Student: The target is a PHP domain-containing protein from Bacillota: MTYMFTKGDVALSYLFEMHFHTPYTSHCGQVKPEEALPKYKEMGYAGVVVTDHYYRDWFRDYKDLSWDEKAERWLAGYKKALDAGRECGIVVILGMEIRFNDNINDHLVYGIDEEFVYRNKELYDLTYEEFAELCRSQGLFFAQAHPFRDICSARDPKYLNGVEIYNGNMRWNSHNDVAKEFAKVNGLVGISGSDFHEWEDLARGGTYLNKCPKDSKELARLLFEKEIAGYKET

The starting nanobody is: EVQLVESGGGLVQPGGSLRLSCTASGMVSLSDDMGWYRQAPGNQRELAATILGWVLTKYADSVKGRFTISRDKNTVYLQMNSLKPEDTAVYYCHLVRRRDYGPSRDYWGQGTQVTVSS

Here is the predicted structure of the unmutated complex.
């Protein structure tokens, strides 16, 4: 049972929101990071990972922009969150929730920086397997988000490092217990997050880390090393 | 839905300045992009300036360095300096509402006339 590694040690760990959408970049987001992050701090979170949506039509709808301009527009949510986190004293880390062409499933990526986004154009055009190889080659942690949500299906686990075992967005039935079994059977690292879009999602999920990562590369290393003390679930 | 109301147009001499404003009524999302287009008599509507993601400004080459776009909540502004006769046009406020995995919607104001004439 890899769902909880804590034995009362969570008080010596760092709680991170792992699945957070900003309204600046994710069109479905409704709460500014300027308002949400102070509340996460009050709830005892050490950090938040911004995982805004990344998919073909998001980028291609900006027909008159260069790739660099599109990447800058996509990173707006992260940059707004980064500024807000510095003001209220919470770590903000860049991540991604990517959906590939003609597929309904979402995937969480940790270990990226802004340079990765600028240099790697149109990642949604890669296949699941090609993207997994890119992640492996660059040390990125690759997980599936909410794989058992009613419209979703688990992808081939041999290409994954992890899976979201708790999705705190209760507007959807994510079948979190099934996701936990899927992680256990396939030896995948678990992720807990809120899938934050609205105030009702605030602080429902999170992952207790043994160390406080300062950036996405440190976060990815901690996940690969299984430096997880436990999971928050509400 | 969204309604866009422009103001600030008028008659001005070459070299003068005007400040346009546009207020969106109704539900406006932070992911909505806002900007200004213009249409001179006999021409097609063209971009003048836009703000994307509250951080990326883009200007037509013909106005760069003279026009400045800014946004405060539901209101977008166009500061127009060093105006030239060729800037004479109807200026339209523009809002793009984007939806994840769905069609975007364009919203247009009724336009405000800017006339640059000696």
């Amino acid at each position: 049972m890899t769902y909880m590694f804590t034995k009362g040690d969570v008080a010596l760990s760092y709680l991170f929101e792992m699945h957070f959408h900003t309204p600046y970049t994710s069109h479905c987001g409704q709460v500014k990071p300027e308002e949400a992050l102070p509340k996460y701090k009050e709830m005892g979170y050490a950090g938040v990972v911004v995982t805004d949506h990344y998919y073909r039509d998001w980028f291609r709808d900006y027909k008159d922009l260069s790739w660099d301009e599109k990447a800058e527009r996509w990173l707006a949510g992260y940059k707004k969150a980064l500024d807000a986190g510095r003001e209220c004293g919470i770590v903000v880390i860049l991540g991604m929730e990517i959906r590939f062409n003609d597929n309904i499933n979402d995937h969480l990526v940790y270990g990226i920086d802004e340079e990765f986004v600028y240099r790697n154009k149109e990642l949604y055009d890669l296949t699941y397997e090609e993207f997994a190889e890119l992640c492996r080659s660059q040390g990125l942690f690759f997980a599936q988000a909410h794989p058992f949500r009613d419209i979703c299906s688990a992808r081939d686990p041999k290409y994954l490092n992890g899976v979201e075992i708790y999705n705190g967005n209760m507007r959807w039935n994510s079948h979190n217990d099934v996701a936990k079994e899927f992680a256990k059977v396939n030896g995948l690292v678990g992720i807990s997050g809120s899938d934050f879009h609205e105030w009702e999602d605030l602080a429902r999920g999170g992952t207790y880390l043994n160390k406080c990562p300062k950036d996405s590369k440190e976060l990815a290393r901690l996940l690969f090393e299984k430096e997880i003390a436990g999971y928050k679930e509400t | 839905e969204v309604q866009l109301v422009e103001s600030g147009g008028g008659l001005v001499q070459p070299g003068g300045s005007l400040r346009l404003s546009c207020t969106a009524s109704g539900m406006v999302s932070l992911s909505d992009d806002m900007g200004w287009y213009r249409q001179a008599p006999g021409n097609q509507r063209e971009l003048a300036a836009t703000i994307l993601g509250w951080v990326l400004t883009k200007y037509a080459d013909s106005v760069k360095g003279r026009f400045t776009i800014s946004r405060d909540k539901n209101t977008v502004y166009l500061q127009m300096n060093s105006l030239k006769p060729e800037d004479t046009a109807v200026y339209y406020c523009h809002l793009v509402r984007r939806r994840d995995y769905g069609p975007s919607r364009d919203y247009w104001g009724q336009g405000t006339q800017v006339t640059v004439s000696s």

Where do they meet?

Tutor: The nanobody covers target loops around Tyr24, His27 and Tyr55, and a surface running from Tyr62 and Leu65 to helical Glu69 and Arg73. Numbering is sequential along each chain. All structures and binding effects here are computed, not measured.

Student: The first trial is Trp54Met/Leu56Arg/Arg99His/Asp100Gln. What happens?

Tutor: On the target, Trp54 touches Tyr24, Leu56 meets Glu69 and Glu72, and Asp100 hydrogen-bonds to Tyr55 and the His27 and Cys28 backbone. The calculation strongly disfavors these replacements. No reliable pose emerges to explain why.

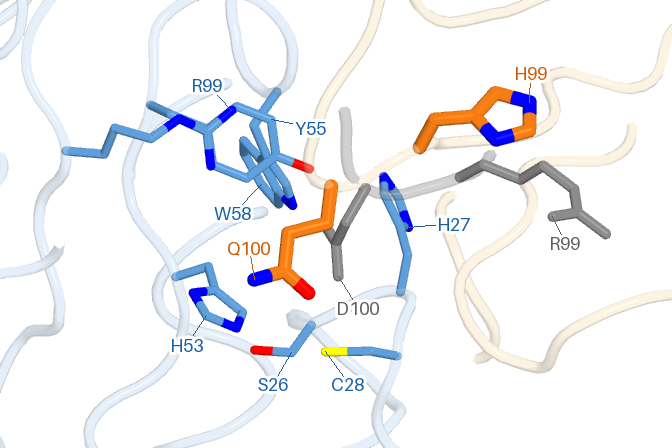
Asp100Gln/Arg99His is shown near target His27 and Tyr55, with old side chains gray, new ones orange and target residues blue. Only one of the repeated predictions is pictured each time, with dashes for its possible hydrogen bonds; the text goes by what most predictions agree on, which may be fewer bonds.

Student: And Leu30Phe/Ser31Gly/Trp54Phe? Leu30 touches target Pro23, Tyr24 and Lys32, and Ser31 hydrogen-bonds to target Pro23 and His27.

Tutor: The modelled interaction gets weaker. Both bonds disappear and Phe54 misses target Tyr24, probably loosening the hold on this loop.

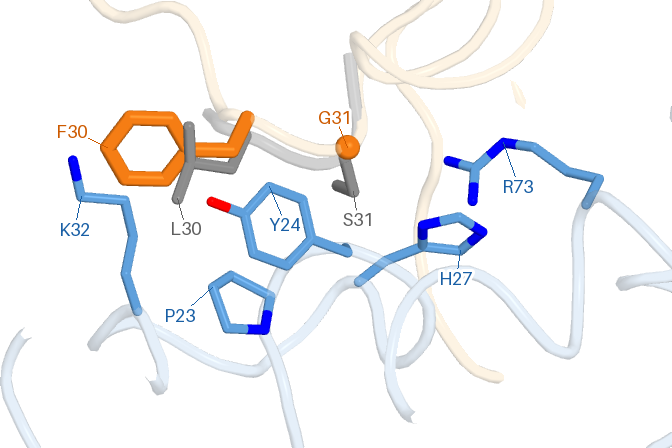
Ser31Gly/Leu30Phe appears beside target Pro23, Tyr24 and His27.

Student: What about Leu30Phe/Ser31Gln/Arg98Tyr, where Arg98 forms a salt bridge with target Asp61?

Tutor: It is heavily disfavored by the calculation. Gln31 bonds to the target backbone, but that bridge and one from binder Asp33 to target Arg73 vanish, perhaps outweighing the gain.

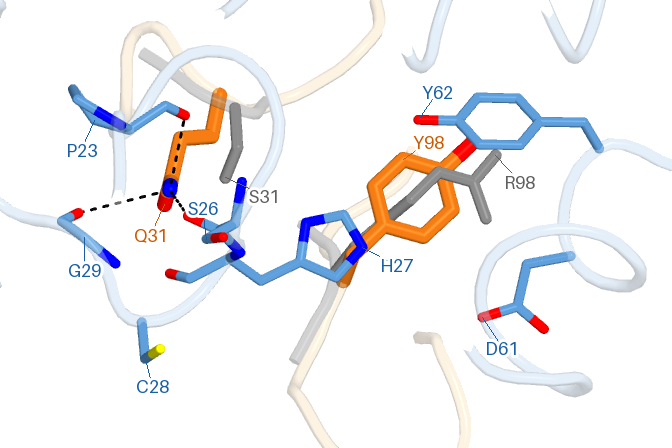
Ser31Gln/Arg98Tyr is drawn with target His27 and Asp61.

Student: Ser31Tyr/Asp33Glu/Gly53Ala/Ser104Tyr enlarges two hydrogen-bonding residues and two that only graze the target. The result?

Tutor: A much weaker modelled interaction, without a dependable pose. Crowding is possible, but unconfirmed.

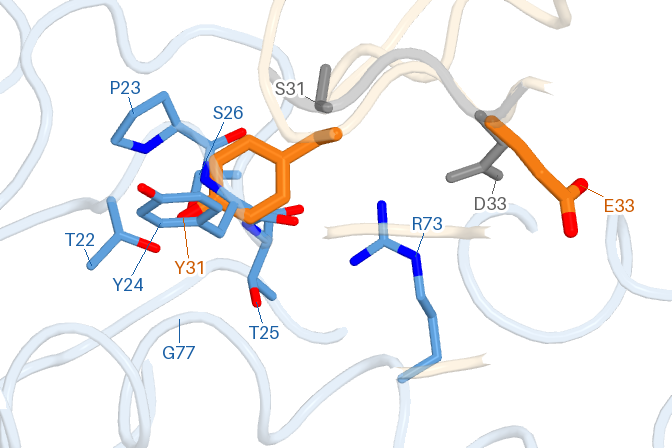
Ser31Tyr/Asp33Glu is overlaid on the earlier pose near target Pro23 and Arg73.

Student: How does Leu30Phe/Ser31Asn/Leu56Val/Tyr101Phe fare? Tyr101, in CDR3, rests against target Tyr55 and Arg99.

Tutor: The calculation disfavors it sharply. Its placement is too uncertain to suggest a cause.

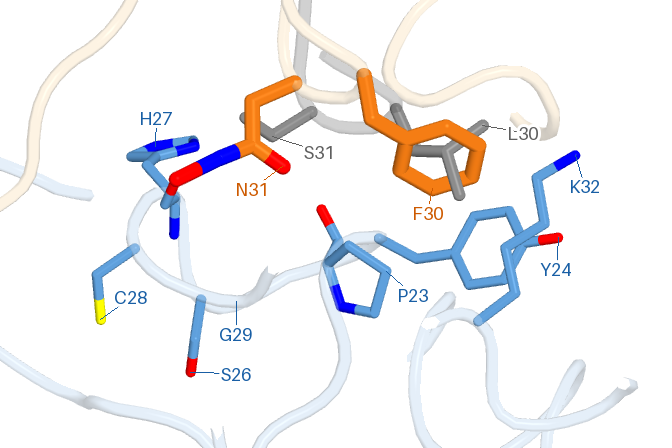
Ser31Asn/Leu30Phe appears near target Tyr24 and His27.

Student: And Leu52Tyr, where CDR2 lies against target Tyr62 and Leu65?

Tutor: The modelled interaction gets stronger, making this the baseline. Tyr52 keeps both partners, while Val55 gains target Ala76 and Leu56 gains target Leu65. The ring may fill this greasy patch better, offsetting hydrogen bonds lost by binder Ser31 and Asp33.

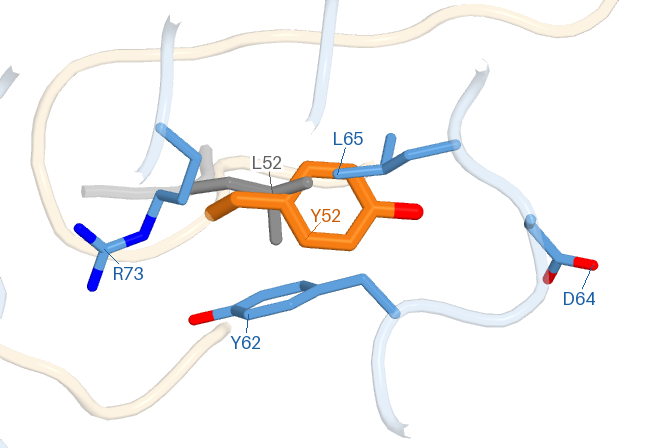
Leu52Tyr is shown with target Tyr62 and Leu65.

Student: What about Lys58Tyr/Asp100Tyr/Tyr101Leu? Lys58 bonds to target Glu69 and the Asp64 backbone, and Tyr101 now hydrogen-bonds to target His53.

Tutor: This is disfavored by the calculation. The new side chains still pack, but those bonds and Asp100's original ones go, which probably costs more than Tyr100's bond to target Arg99 returns.

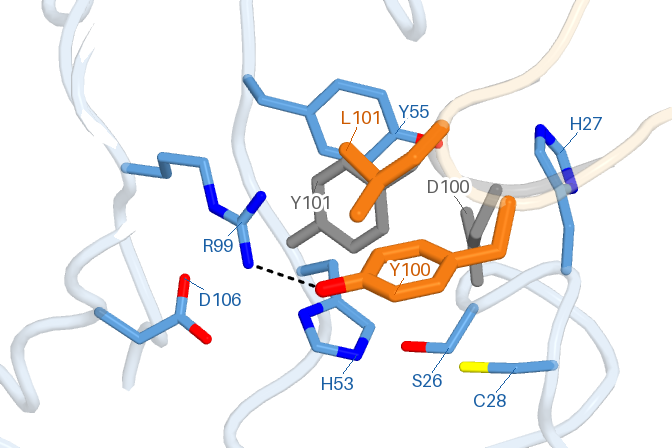
Asp100Tyr/Tyr101Leu appears among target His53, Tyr55 and Arg99.

Student: In Ser29Arg/Leu30Val/Asp32Ser, all in CDR1, only Leu30 starts with steady contacts. Does it matter?

Tutor: The calculation favors it, and it becomes the baseline. Val30 keeps leucine's partners, Arg29 brushes target His27, and Ser31 regains its backbone bonds. The loop may settle better, though no single replacement can be credited.

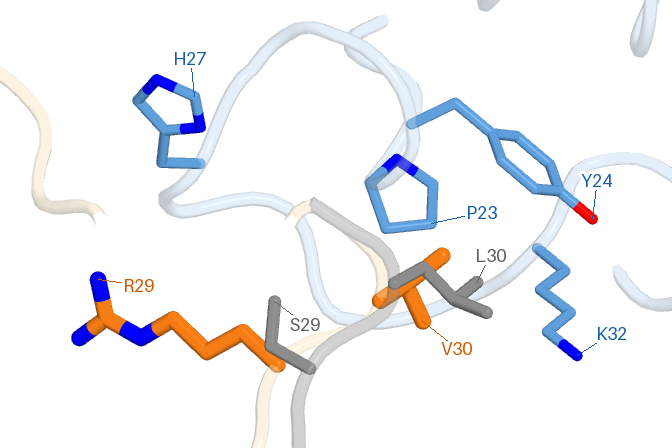
Leu30Val/Ser29Arg is drawn beside target Tyr24, His27 and Lys32.

Student: And Gly53Val/Val55Thr/Arg99Pro/Tyr101Lys? Val55 touches target Ala76 and Tyr101 holds target His53 and Tyr55, while the others are marginal.

Tutor: The modelled interaction gets far weaker. Val53 gains packing, but Thr55 and Lys101 have no steady partners, and Ser31 releases target His27. Lysine may be unwelcome near the target's positive Arg99.

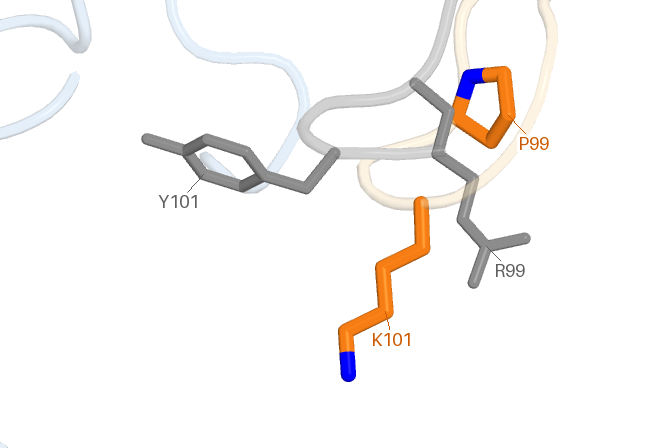
Tyr101Lys/Arg99Pro is shown with the old binder overlaid on the new pose.

Student: What does Gly102Ser do, at a position without steady contact?

Tutor: The modelled interaction is essentially unchanged, so the baseline stays. Serine finds no partner either.

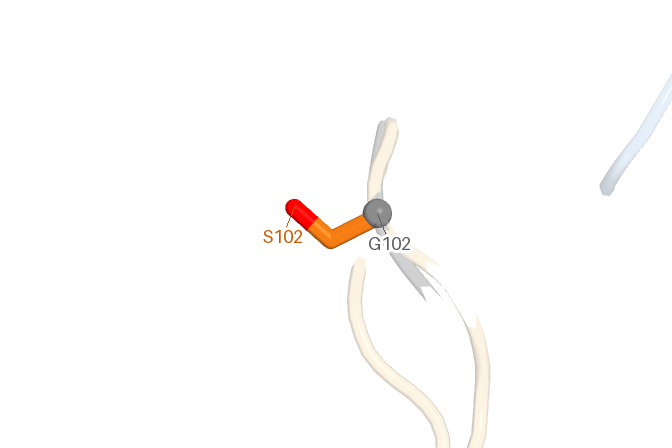
Gly102Ser is shown with no target residue nearby.

Student: How about Trp54Gly/Thr57Pro/Lys58Ile/Gly102Ser? Trp54 touches target Tyr24, and Lys58 has its bridge to target Glu69.

Tutor: It is favored by the calculation, and all four enter the baseline. Ile58 lies against target Leu65 and Glu69 without lysine's polar bonds. Val55 reaches target Tyr24, and Leu56 meets target Glu72 and Arg73, suggesting that CDR2 as a whole fits more snugly.

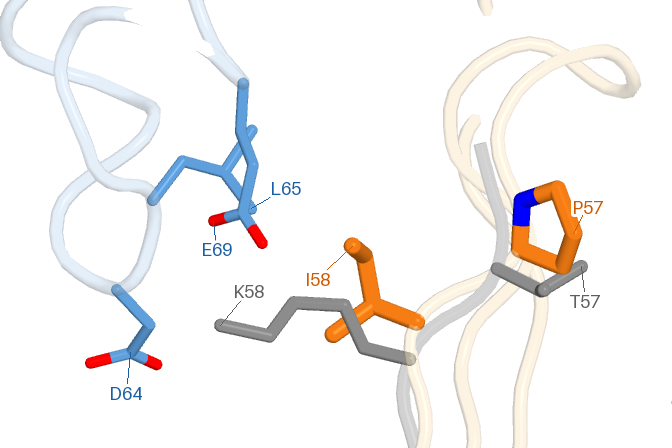
Lys58Ile/Thr57Pro appears beside target Asp64, Leu65 and Glu69.

Student: And Ser31Thr/Ile58Met/Arg99Glu, which alters that isoleucine and the serine bonded to target His27?

Tutor: The modelled interaction weakens. Thr31 keeps the bond, Glu99 remains peripheral, and Met58 loses target Glu69. Poorer packing may contribute, but the contacts leave the cause open.

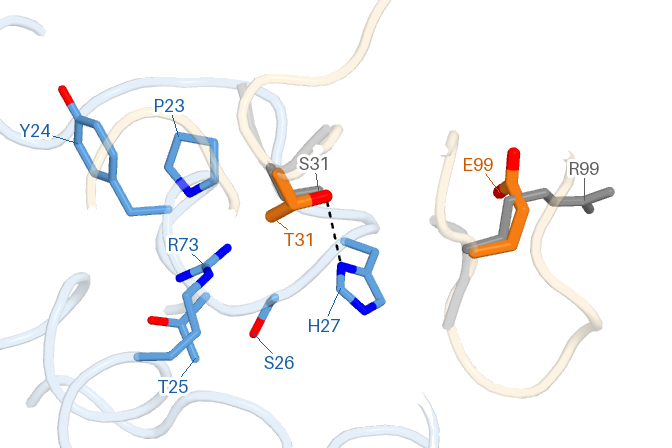
Ser31Thr/Arg99Glu is drawn with target Tyr24, Thr25 and His27.

Student: What of Arg98Lys/Arg99Pro/Tyr101Phe/Ser104Tyr? Arg98 leans on target His27 and Tyr62, and Tyr101 bonds to target His53 and Tyr55.

Tutor: The calculation strongly disfavors it. Lys98 and Tyr104 reach target Asp61, but Phe101 packs without either hydrogen bond. The missing hydroxyl, or proline constraining CDR3, could be responsible.

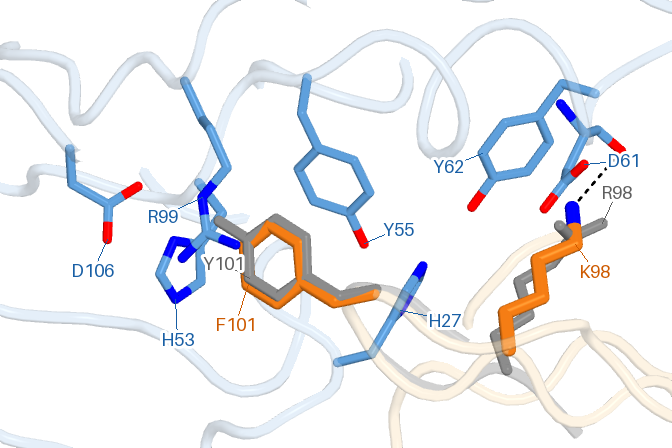
Tyr101Phe/Arg98Lys appears with target His53, Tyr55 and Asp61.

Student: And Asp100Tyr alone, where aspartate bonds to target His27, Cys28 and Tyr55?

Tutor: That gives a weaker modelled interaction. Tyr100 packs and bonds to target Arg99, but the original bonds go, and Ser31 loses target His27. A small carboxylate probably suits these backbone amides better.

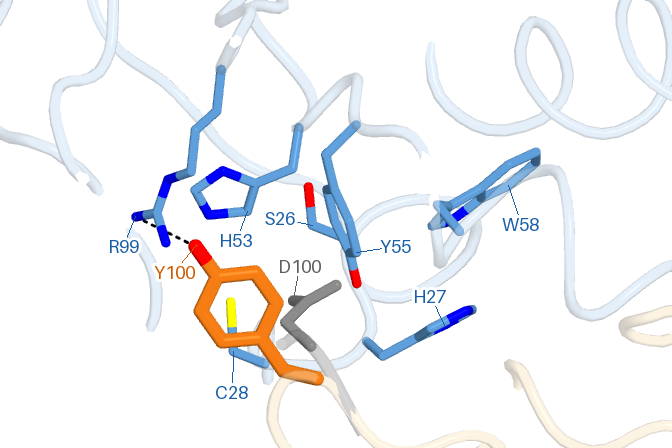
Asp100Tyr is shown among target His27, Cys28 and Arg99.

Student: What about Asp100Arg, from those same contacts?

Tutor: The modelled interaction gets much weaker. Arg100 bonds to target His53 but loses aspartate's bonds and sits near target Arg99. Repulsion between like charges plausibly adds to the penalty.

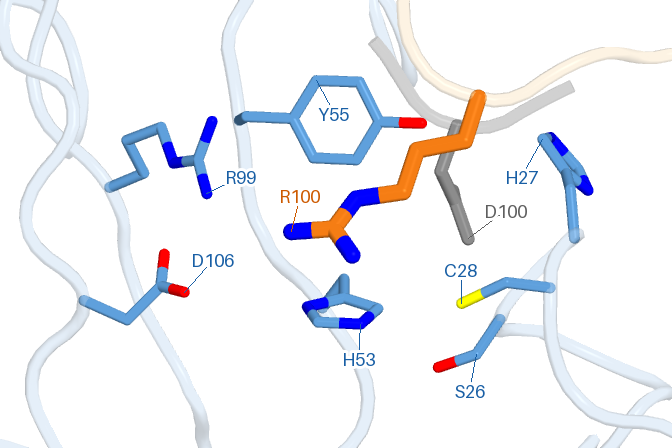
Asp100Arg appears near target His53 and Arg99.

Student: And Arg29Tyr/Ser31Asp/Arg99Phe/Tyr101Val? Arg29 and Ser31 now both hydrogen-bond to target His27.

Tutor: It is greatly disfavored by the calculation. With no trustworthy pose, losing those bonds is only a possible explanation.

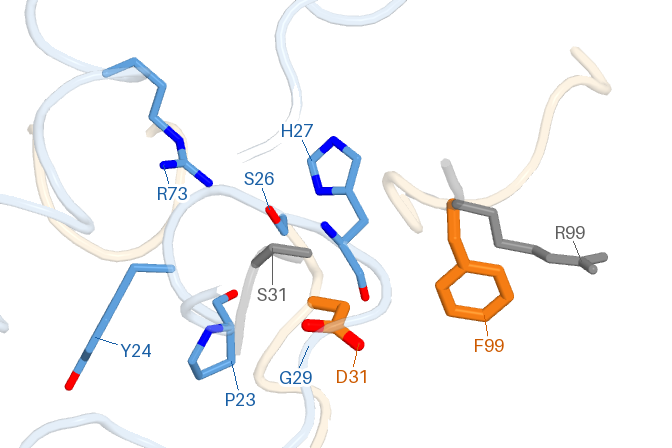
Ser31Asp/Arg99Phe is overlaid on the earlier pose near target Pro23 and His27.

Student: Which design comes out best?

Tutor: The one combining Leu52Tyr, Ser29Arg/Leu30Val/Asp32Ser and Trp54Gly/Thr57Pro/Lys58Ile/Gly102Ser: EVQLVESGGGLVQPGGSLRLSCTASGMVRVSSDMGWYRQAPGNQRELAATIYGGVLPIYADSVKGRFTISRDKNTVYLQMNSLKPEDTAVYYCHLVRRRDYSPSRDYWGQGTQVTVSS

The calculation favors it far above the start, and its interface is confidently predicted.

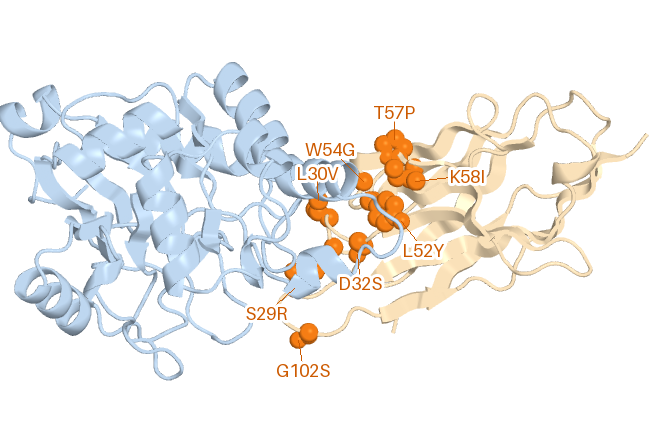
The final complex shows the target pale blue, the binder pale orange and changed side chains as orange spheres.

Student: So what does this target want?

Tutor: The predictions favor precise polar contacts at its loops: a small Ser31 at target His27, a short, acidic Asp100 at the target's His27 and Cys28 backbone, and Tyr101, offering its ring to target Tyr55 and Arg99 and its hydroxyl to target His53. Arg29 and Arg98 also flank target His27.

Elsewhere they favor packing: aromatic Tyr52 against target Tyr62 and Leu65, Val30 and Val55 around target Tyr24, and aliphatic Leu56 and Ile58 along the target helix.

They disfavor tyrosine and especially arginine at binder position 100. Every trial replacing binder Ser31, Arg98, Arg99 or Tyr101 is also disfavored, though always alongside other replacements, so those warnings are less certain.